User: What is the target, and where does the binder sit on it?

Target sequence: MFRSLNFHLFFLKASSTEDGERELQSLMQQLGWYRKRDEIMDPNISMDKKTLQAMGGEHRHPDMEVRYIKQGACYFDVRDSQDRWVRIEVSAGDHIVLPPKIYHRFNPSIIKEVTVMCIIVPEGFTYTAEFRET

Starting binder sequence: MITPRELFAEKLEQLLDAFAEGRIDSAPFVLADEDGRLLVAEIRKDPDGILVVSIRPVTSDGSNRFVELLN

The two are predicted to dock like this:
Amino acid sequence: MFRSLNFHLFFLKASSTEDGERELQSLMQQLGWYRKRDEIMDPNISMDKKTLQAMGGEHRHPDMEVRYIKQGACYFDVRDSQDRWVRIEVSAGDHIVLPPKIYHRFNPSIIKEVTVMCIIVPEGFTYTAEFRET
Amino acid sequence: MITPRELFAEKLEQLLDAFAEGRIDSAPFVLADEDGRLLVAEIRKDPDGILVVSIRPVTSDGSNRFVELLN
């Protein structure tokens, strides 16, 4: 069950990207986090093997993960409390919050349209990933 | 004490359990967000057997659409 991690997975679905940007700004202000960069993913452009392995590998971070979809749609795969893969669909105007230390993966090969995903991070953020070993 | 966000997460996992065990088919559900806004959630299984969750807000005229999705 997601609540056992002290943070809960949640989404905010917006009726427009303008509303989505407003809601994201509110969340960023509440957290004191900022928009570090945008990732652009084009389903018609092959990614190199190293990048695919980094994104598609099942991993976790010590920090809460916040992502905002500026354009397009994509899927986040997360492990639930029973270690099942759950695929969360997010689209333009939506943001998703992953709790700290939840195992997840991101498969760009199932994206069907050009997607722009904004990376939201805390001050002094250092990327750290712990990949899961079976 | 359970917050609205915790209640949302708990209800979602209960729906995932029921769906994975075959107790329900793909169907829309009503959930409340942290602010009490109504959302329509749909759970389906993709061809690879992965559970897919899709959530949309209920608009001001979405009451008619909301009723259609629940029927």

Model: The target is an iron-requiring acireductone dioxygenase from Ixodes ticks. Its site combines a strand running from R84 to E89, the neighboring D80 to Q82, and a largely hydrophobic stretch from F7 to A14. The 71-residue minibinder pairs its third strand with the backbone of target R87 and E89 and lays its first helix alongside. All structures and binding effects here, however believable, are computed rather than measured.

User: What does R37N+I55Y do to the starting design?

Model: Binder R37, on the second strand, forms a salt bridge with target E23, while I55, on the third, rests against target F11 and K13. Predicted binding is weaker, so the start remains the running best. The mutant has no reliable placement, though losing a charge pair or crowding the strand could be responsible.

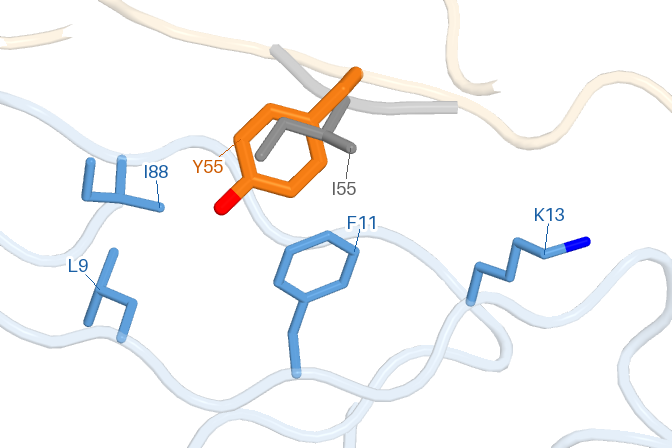
I55Y near target F11, K13 and I88, with the old side chain gray, the new one orange and target residues blue. Throughout, dashed lines are the polar contacts of just the one model drawn; the text goes by what most predictions agree on, which may be fewer bonds.

User: How about R5A+E13K?

Model: Both lie on the first helix, where R5 leans on target F10 and E13 hydrogen-bonds to target S81. The pair is predicted to weaken binding. The new contacts are uncertain, but alanine offers less packing surface, and lysine may be unwelcome near target R3 and R84.

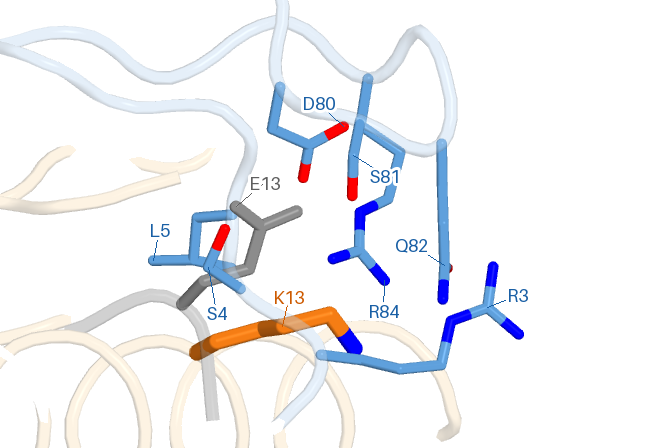
E13K with target R3, S81, Q82 and R84.

User: And E13R+I50L+R56F?

Model: Besides E13's bonding to target S81, this involves the third strand, where I50 lies against target W85 and R87 and R56 grazes target K13. Binding is predicted to diminish. Without a dependable structure, the cause cannot be assigned to any one mutation.

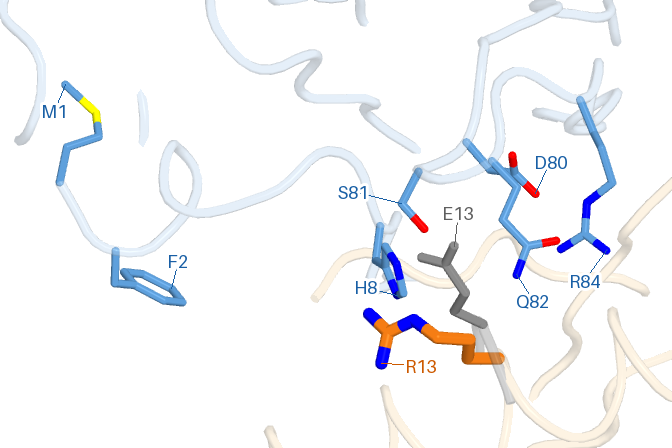
E13R beside target D80, S81, Q82 and R84.

User: What happens with A9D+V53E+I55K+P57F?

Model: Helix residue A9 touches target H8. Binder V53 pairs with the backbone of target R87 and E89 and touches I88, while I55 meets target F11 and, like P57, target K13. Predicted binding is weaker, and no clear pose emerges. Putting charges into hydrophobic contacts is a plausible cost.

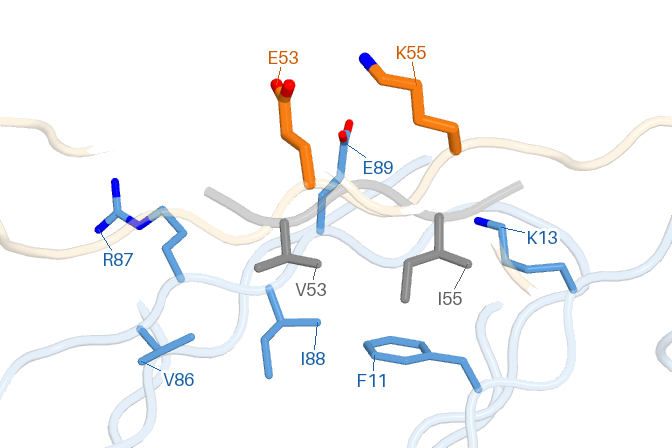
V53E and I55K among target F11, K13 and V86 to E89.

User: What about R5Y+S54K?

Model: Binder R5 rests on target F10, and S54, on the pairing strand, hydrogen-bonds to target E89. This mutant is predicted to strengthen binding and becomes the running best. K54 lies along target E89 and forms a salt bridge with it, as does binder R44. Y5 only brushes target F7, L9 and F10, and V53 loses its packing against target I88. Positive charge around E89 is the likelier benefit, although neither mutation is tested alone.

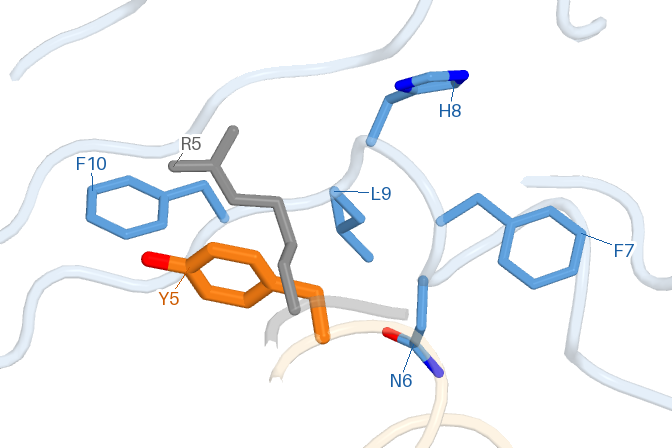
R5Y next to target F7, L9 and F10.

User: From there, what does A9I+E13I+R56E do?

Model: In this design A9 and R56 have no lasting target contact, and E13 just reaches target R3 and S81. Predicted binding is much weaker. The mutant cannot be placed with confidence, and those sparse contacts do not explain so large a loss.

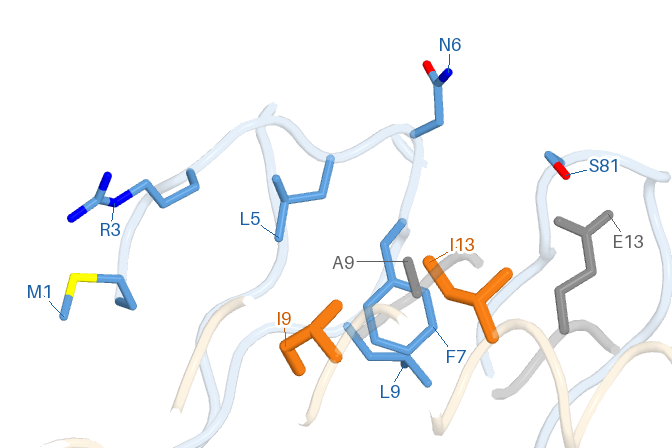
E13I and A9I near target R3, F7, L9 and S81.

User: How does F8I+K54R+R56L fare?

Model: Of these, only K54 holds the target steadily, at E89; helix residue F8 and strand residue R56 do not. The combination is predicted to diminish binding, and its pose is unresolved. Arginine keeps the charge, so either its shape matters or the other mutations carry the cost.

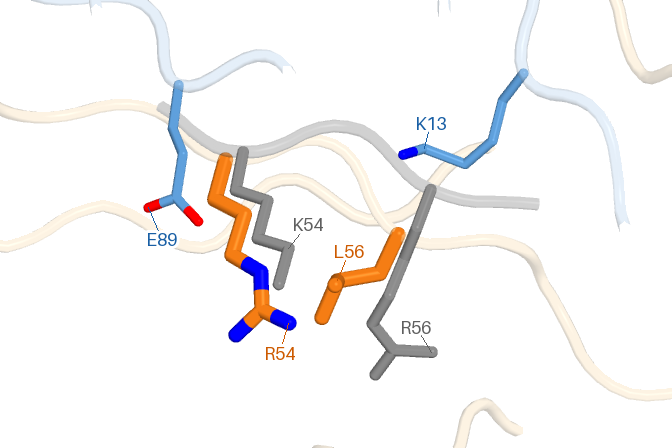
K54R and R56L with target K13 and E89.

User: And L12F+L51F+V53A?

Model: Binder L12, in the helix, has no stable target partner, while L51 and V53 make backbone hydrogen bonds to the target strand. Predicted binding is far weaker, with no trustworthy pose. Alanine favors strands less than valine does, and the added rings may disturb the binder's own packing.

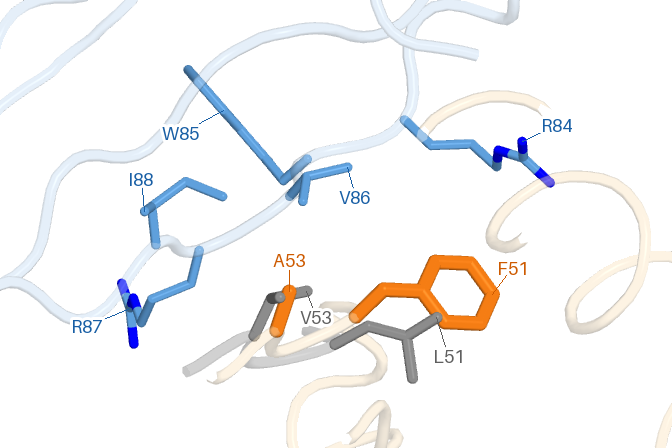
V53A and L51F along target R84 to I88.

User: What comes of D33V+D46A+L51P?

Model: D33, on the first strand, makes no consistent target contact. D46, on the second, forms a salt bridge with target R87, whose backbone pairs with L51. The mutations are predicted to boost binding, and all are carried forward.

The pose shifts: A46 only skims target R87, binder D48 takes over the bridge, and V33 stays unengaged. Binder A20 gains contact with target R84, and I50 with target V86. P51 keeps a backbone bond to target R87, since proline's carbonyl can accept one despite the missing amide hydrogen. The gain may come from this overall reseating.

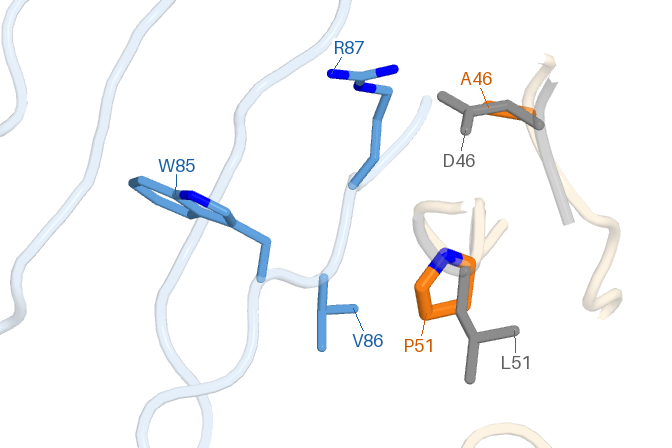
L51P and D46A beside target W85, V86 and R87.

User: What does R44A+D48N+I55L+R56V do to that design?

Model: Binder R44 and loop residue D48 form salt bridges with target E89 and R87, respectively. I55 lightly touches target F10 and L12, and R56 has no regular partner. Predicted binding is much weaker.

In a shifted pose, L55 settles against target F11 to K13, F8 meets target F11, and V56 grazes target K13. However, A44 disengages, N48 scarcely reaches target R87, and K54 loses its bonds to target E89 and S91. The added packing apparently cannot replace the charge pairs.

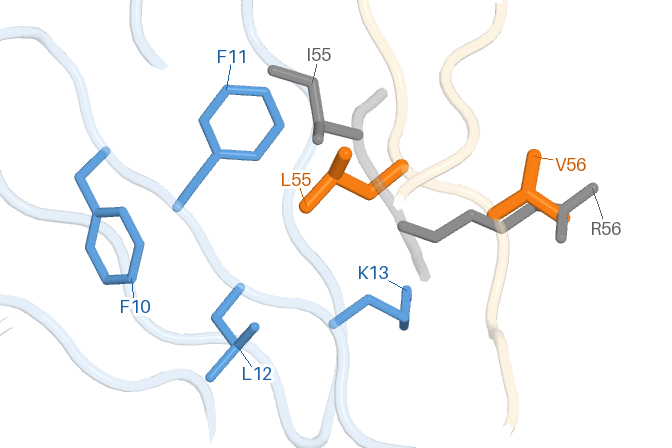
I55L and R56V with target F10 to K13.

User: How about Y5F+K54E?

Model: Y5 has no persistent contact here, whereas K54 bonds to target E89 and S91. This pair is predicted to weaken binding. The binder moves, F5 finds target F7, and A20 leaves target R84. E54 sits near target E89, so attraction has probably turned into repulsion.

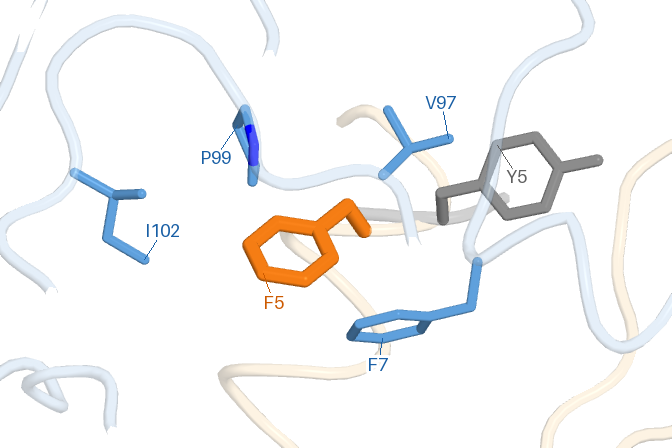
Y5F near target F7, V97, P99 and I102, with the old binder laid onto the new pose.

User: And A9G+A20V+V53S?

Model: A9 is free of steady contact, A20 rests on target R84, and V53 pairs with target R87 and E89. Binding is predicted to diminish sharply. No credible pose is available, but glycine may loosen the helix, and serine may support the pairing strand less well than valine.

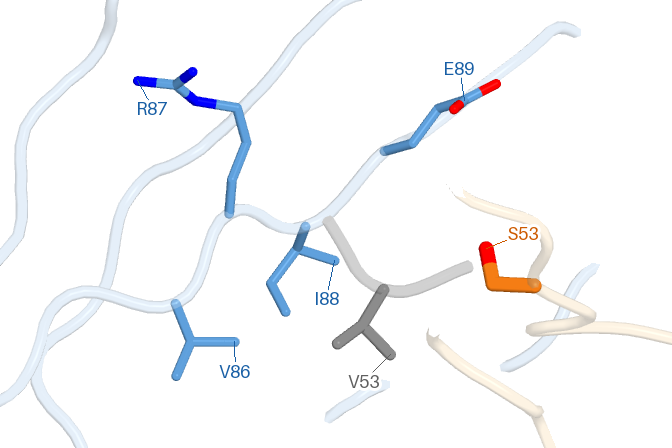
V53S beside target V86 to E89, with the mutant laid onto the earlier design's pose.

User: What happens with A9I+R44E+A46V+L70F?

Model: R44 bridges to target E89 and A46 brushes target R87, while A9 and loop residue L70 lack firm contacts. Predicted binding is weaker. In the altered pose, I9 touches target D80, the other new residues hold nothing steadily, and K54 loses its bonds to target E89 and S91. The charge reversal at 44 plausibly unsettles that cluster.

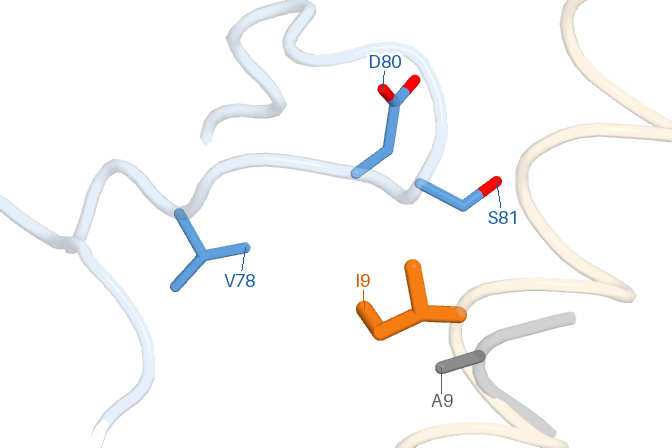
A9I with target V78, D80 and S81, the old binder overlaid on the new pose.

User: What about V53Y+R56H+F66Q+L70Y?

Model: Only V53 engages the target, through backbone pairing with R87 and E89; R56 and loop residues F66 and L70 have no lasting contact. The mutant is predicted to weaken binding greatly. Its placement is uncertain, though tyrosine may be too bulky where the strands meet.

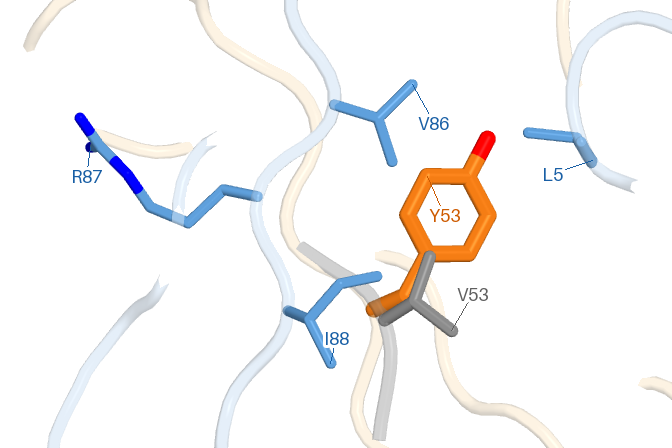
V53Y near target L5, V86, R87 and I88.

User: How does Y5Q+P28G+L31W+V33D fare?

Model: Neither Y5 in the helix nor P28, L31 and V33 in the first strand contact the target consistently. Predicted binding is much stronger, making this the running best.

The pose shifts, and Q5 lies against target F7 while hydrogen-bonding to the backbone of target F10. The restored D33 now forms a salt bridge with target K13. Binder F8 and L12 close onto target F10, and L16 onto target D80. Better helix seating and the new charge pair probably help, although G28 and W31 could contribute indirectly without holding the target.

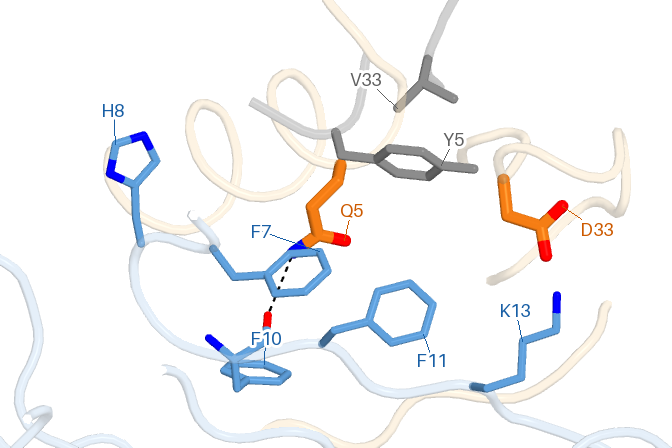
Y5Q and V33D with target F7, F10 and K13.

User: What does F8Y+L16F do from there?

Model: On the helix, F8 contacts target F10, and L16 fits against target D80 and V86. Predicted binding is far weaker. Y8 still touches target F10, but the binder shifts, F16 has no stable contact, and Q5 loses its hydrogen bond. The larger side chains may keep the helix from seating.

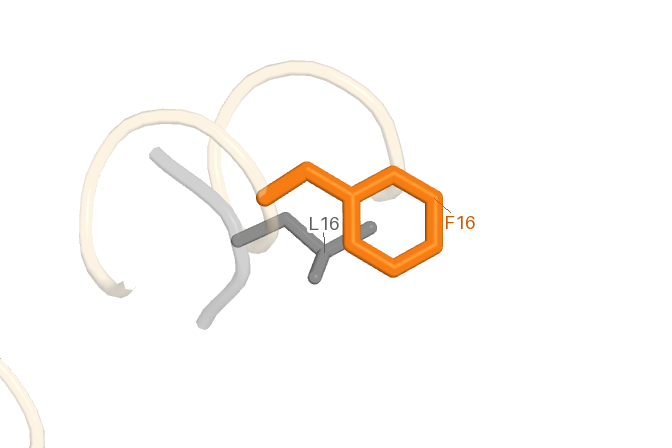
L16F with the old binder laid onto the new pose and no target residue near enough to draw.

User: And Q5R+P51L+K54S?

Model: Q5 engages target F7 and F10, P51 pairs with target R87, and K54 bridges to target E89. Returning them to their starting residues is predicted to diminish binding greatly. The pose is undetermined, but serine cannot keep the salt bridge, which may be part of the cost.

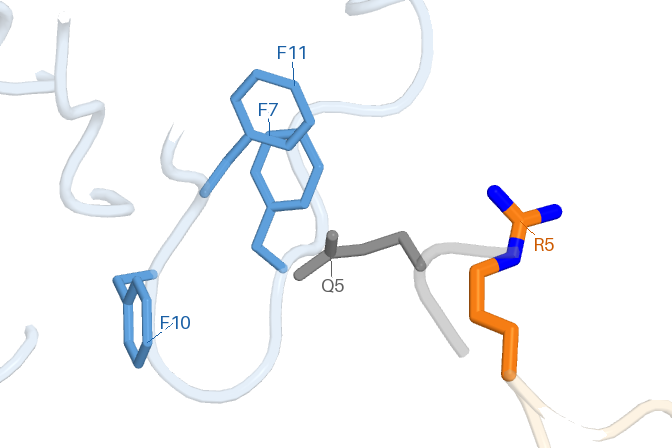
Q5R near target F7, F10 and F11, with the mutant overlaid on the earlier design's pose.

User: How about F8I+L12H+R37M+K54A?

Model: Binder F8 and L12 press against target F10. R37 pairs with target E23, despite lying near the positive target K13, and K54 pairs with target E89. Predicted binding is much weaker, with no convincing placement. Removing both charges while altering the hydrophobic patch offers several inseparable explanations.

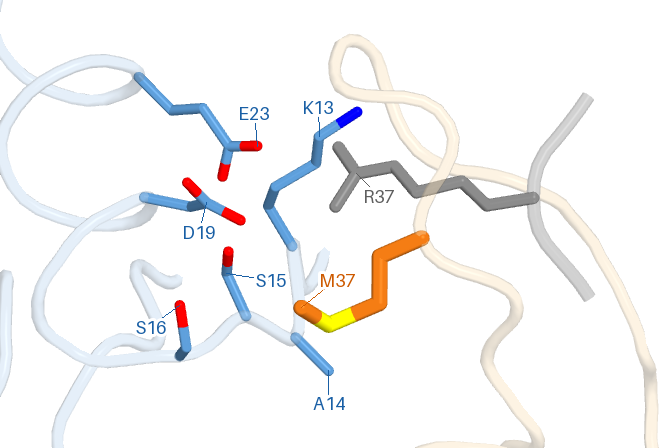
R37M with target K13, D19 and E23, the mutant laid onto the earlier design's pose.

User: What comes of A20Q+A46D+K54Y?

Model: A20 and A46 make glancing contact with target R84 and R87, respectively, while K54 holds target E89. These mutations are predicted to weaken binding substantially. The binder adopts a different pose in which none of the new residues keeps a target contact, perhaps partly because the lysine's charge is gone.

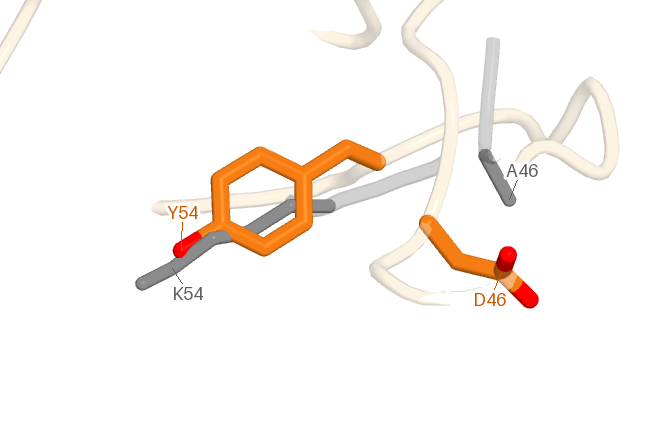
K54Y and A46D with the old binder laid onto the new pose and no target residue within drawing range.

User: Which design is best overall, and what does this target want?

Model: The best is the Y5Q+P28G+L31W+V33D mutant, which differs from the start by R5Q+P28G+L31W+D46A+L51P+S54K. Its predicted binding is far stronger than the start's, and its interface is modelled with confidence.

Its sequence: MITPQELFAEKLEQLLDAFAEGRIDSAGFVWADEDGRLLVAEIRKAPDGIPVVKIRPVTSDGSNRFVELLN

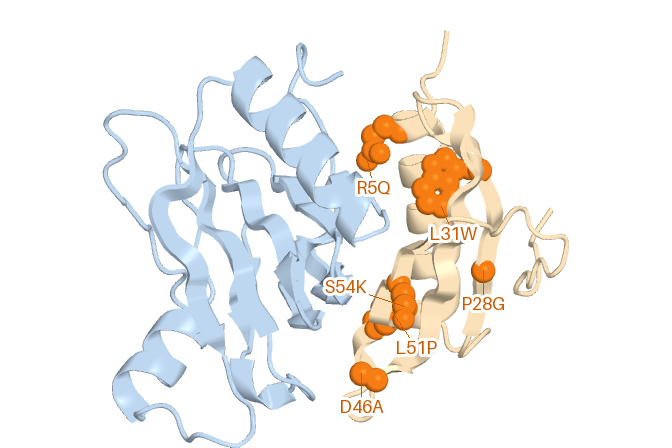
The final complex, with the target pale blue, the binder pale orange and side chains that differ from the start as orange spheres.

The predictions favor a binder strand paired with target R87 and E89 through positions 51 and 53. Proline is accommodated at 51, and every mutant replacing V53 has weaker predicted binding. Nonpolar side chains flank this pairing, with I50 on target W85 to R87, V52 on target R87, I55 on target L12 and P57 on target A14.

They also favor complementary charges around that strand: binder K54 for target E89, R37 for target E23, D48 for target R87, D17 for target R84, and D33 and D35 for target K13. On the helix, the preferred arrangement has glutamine at 5 reaching the backbone of target F10, hydrophobic F8 and L12 against that same residue, and leucine at 16 against target D80 and V86.

Because the mutations come in groups, individual roles remain inferences. Still, the predictions argue against acids at binder 44 or 54, giving up K54 or V53, and enlarging helix positions 8 and 16 together.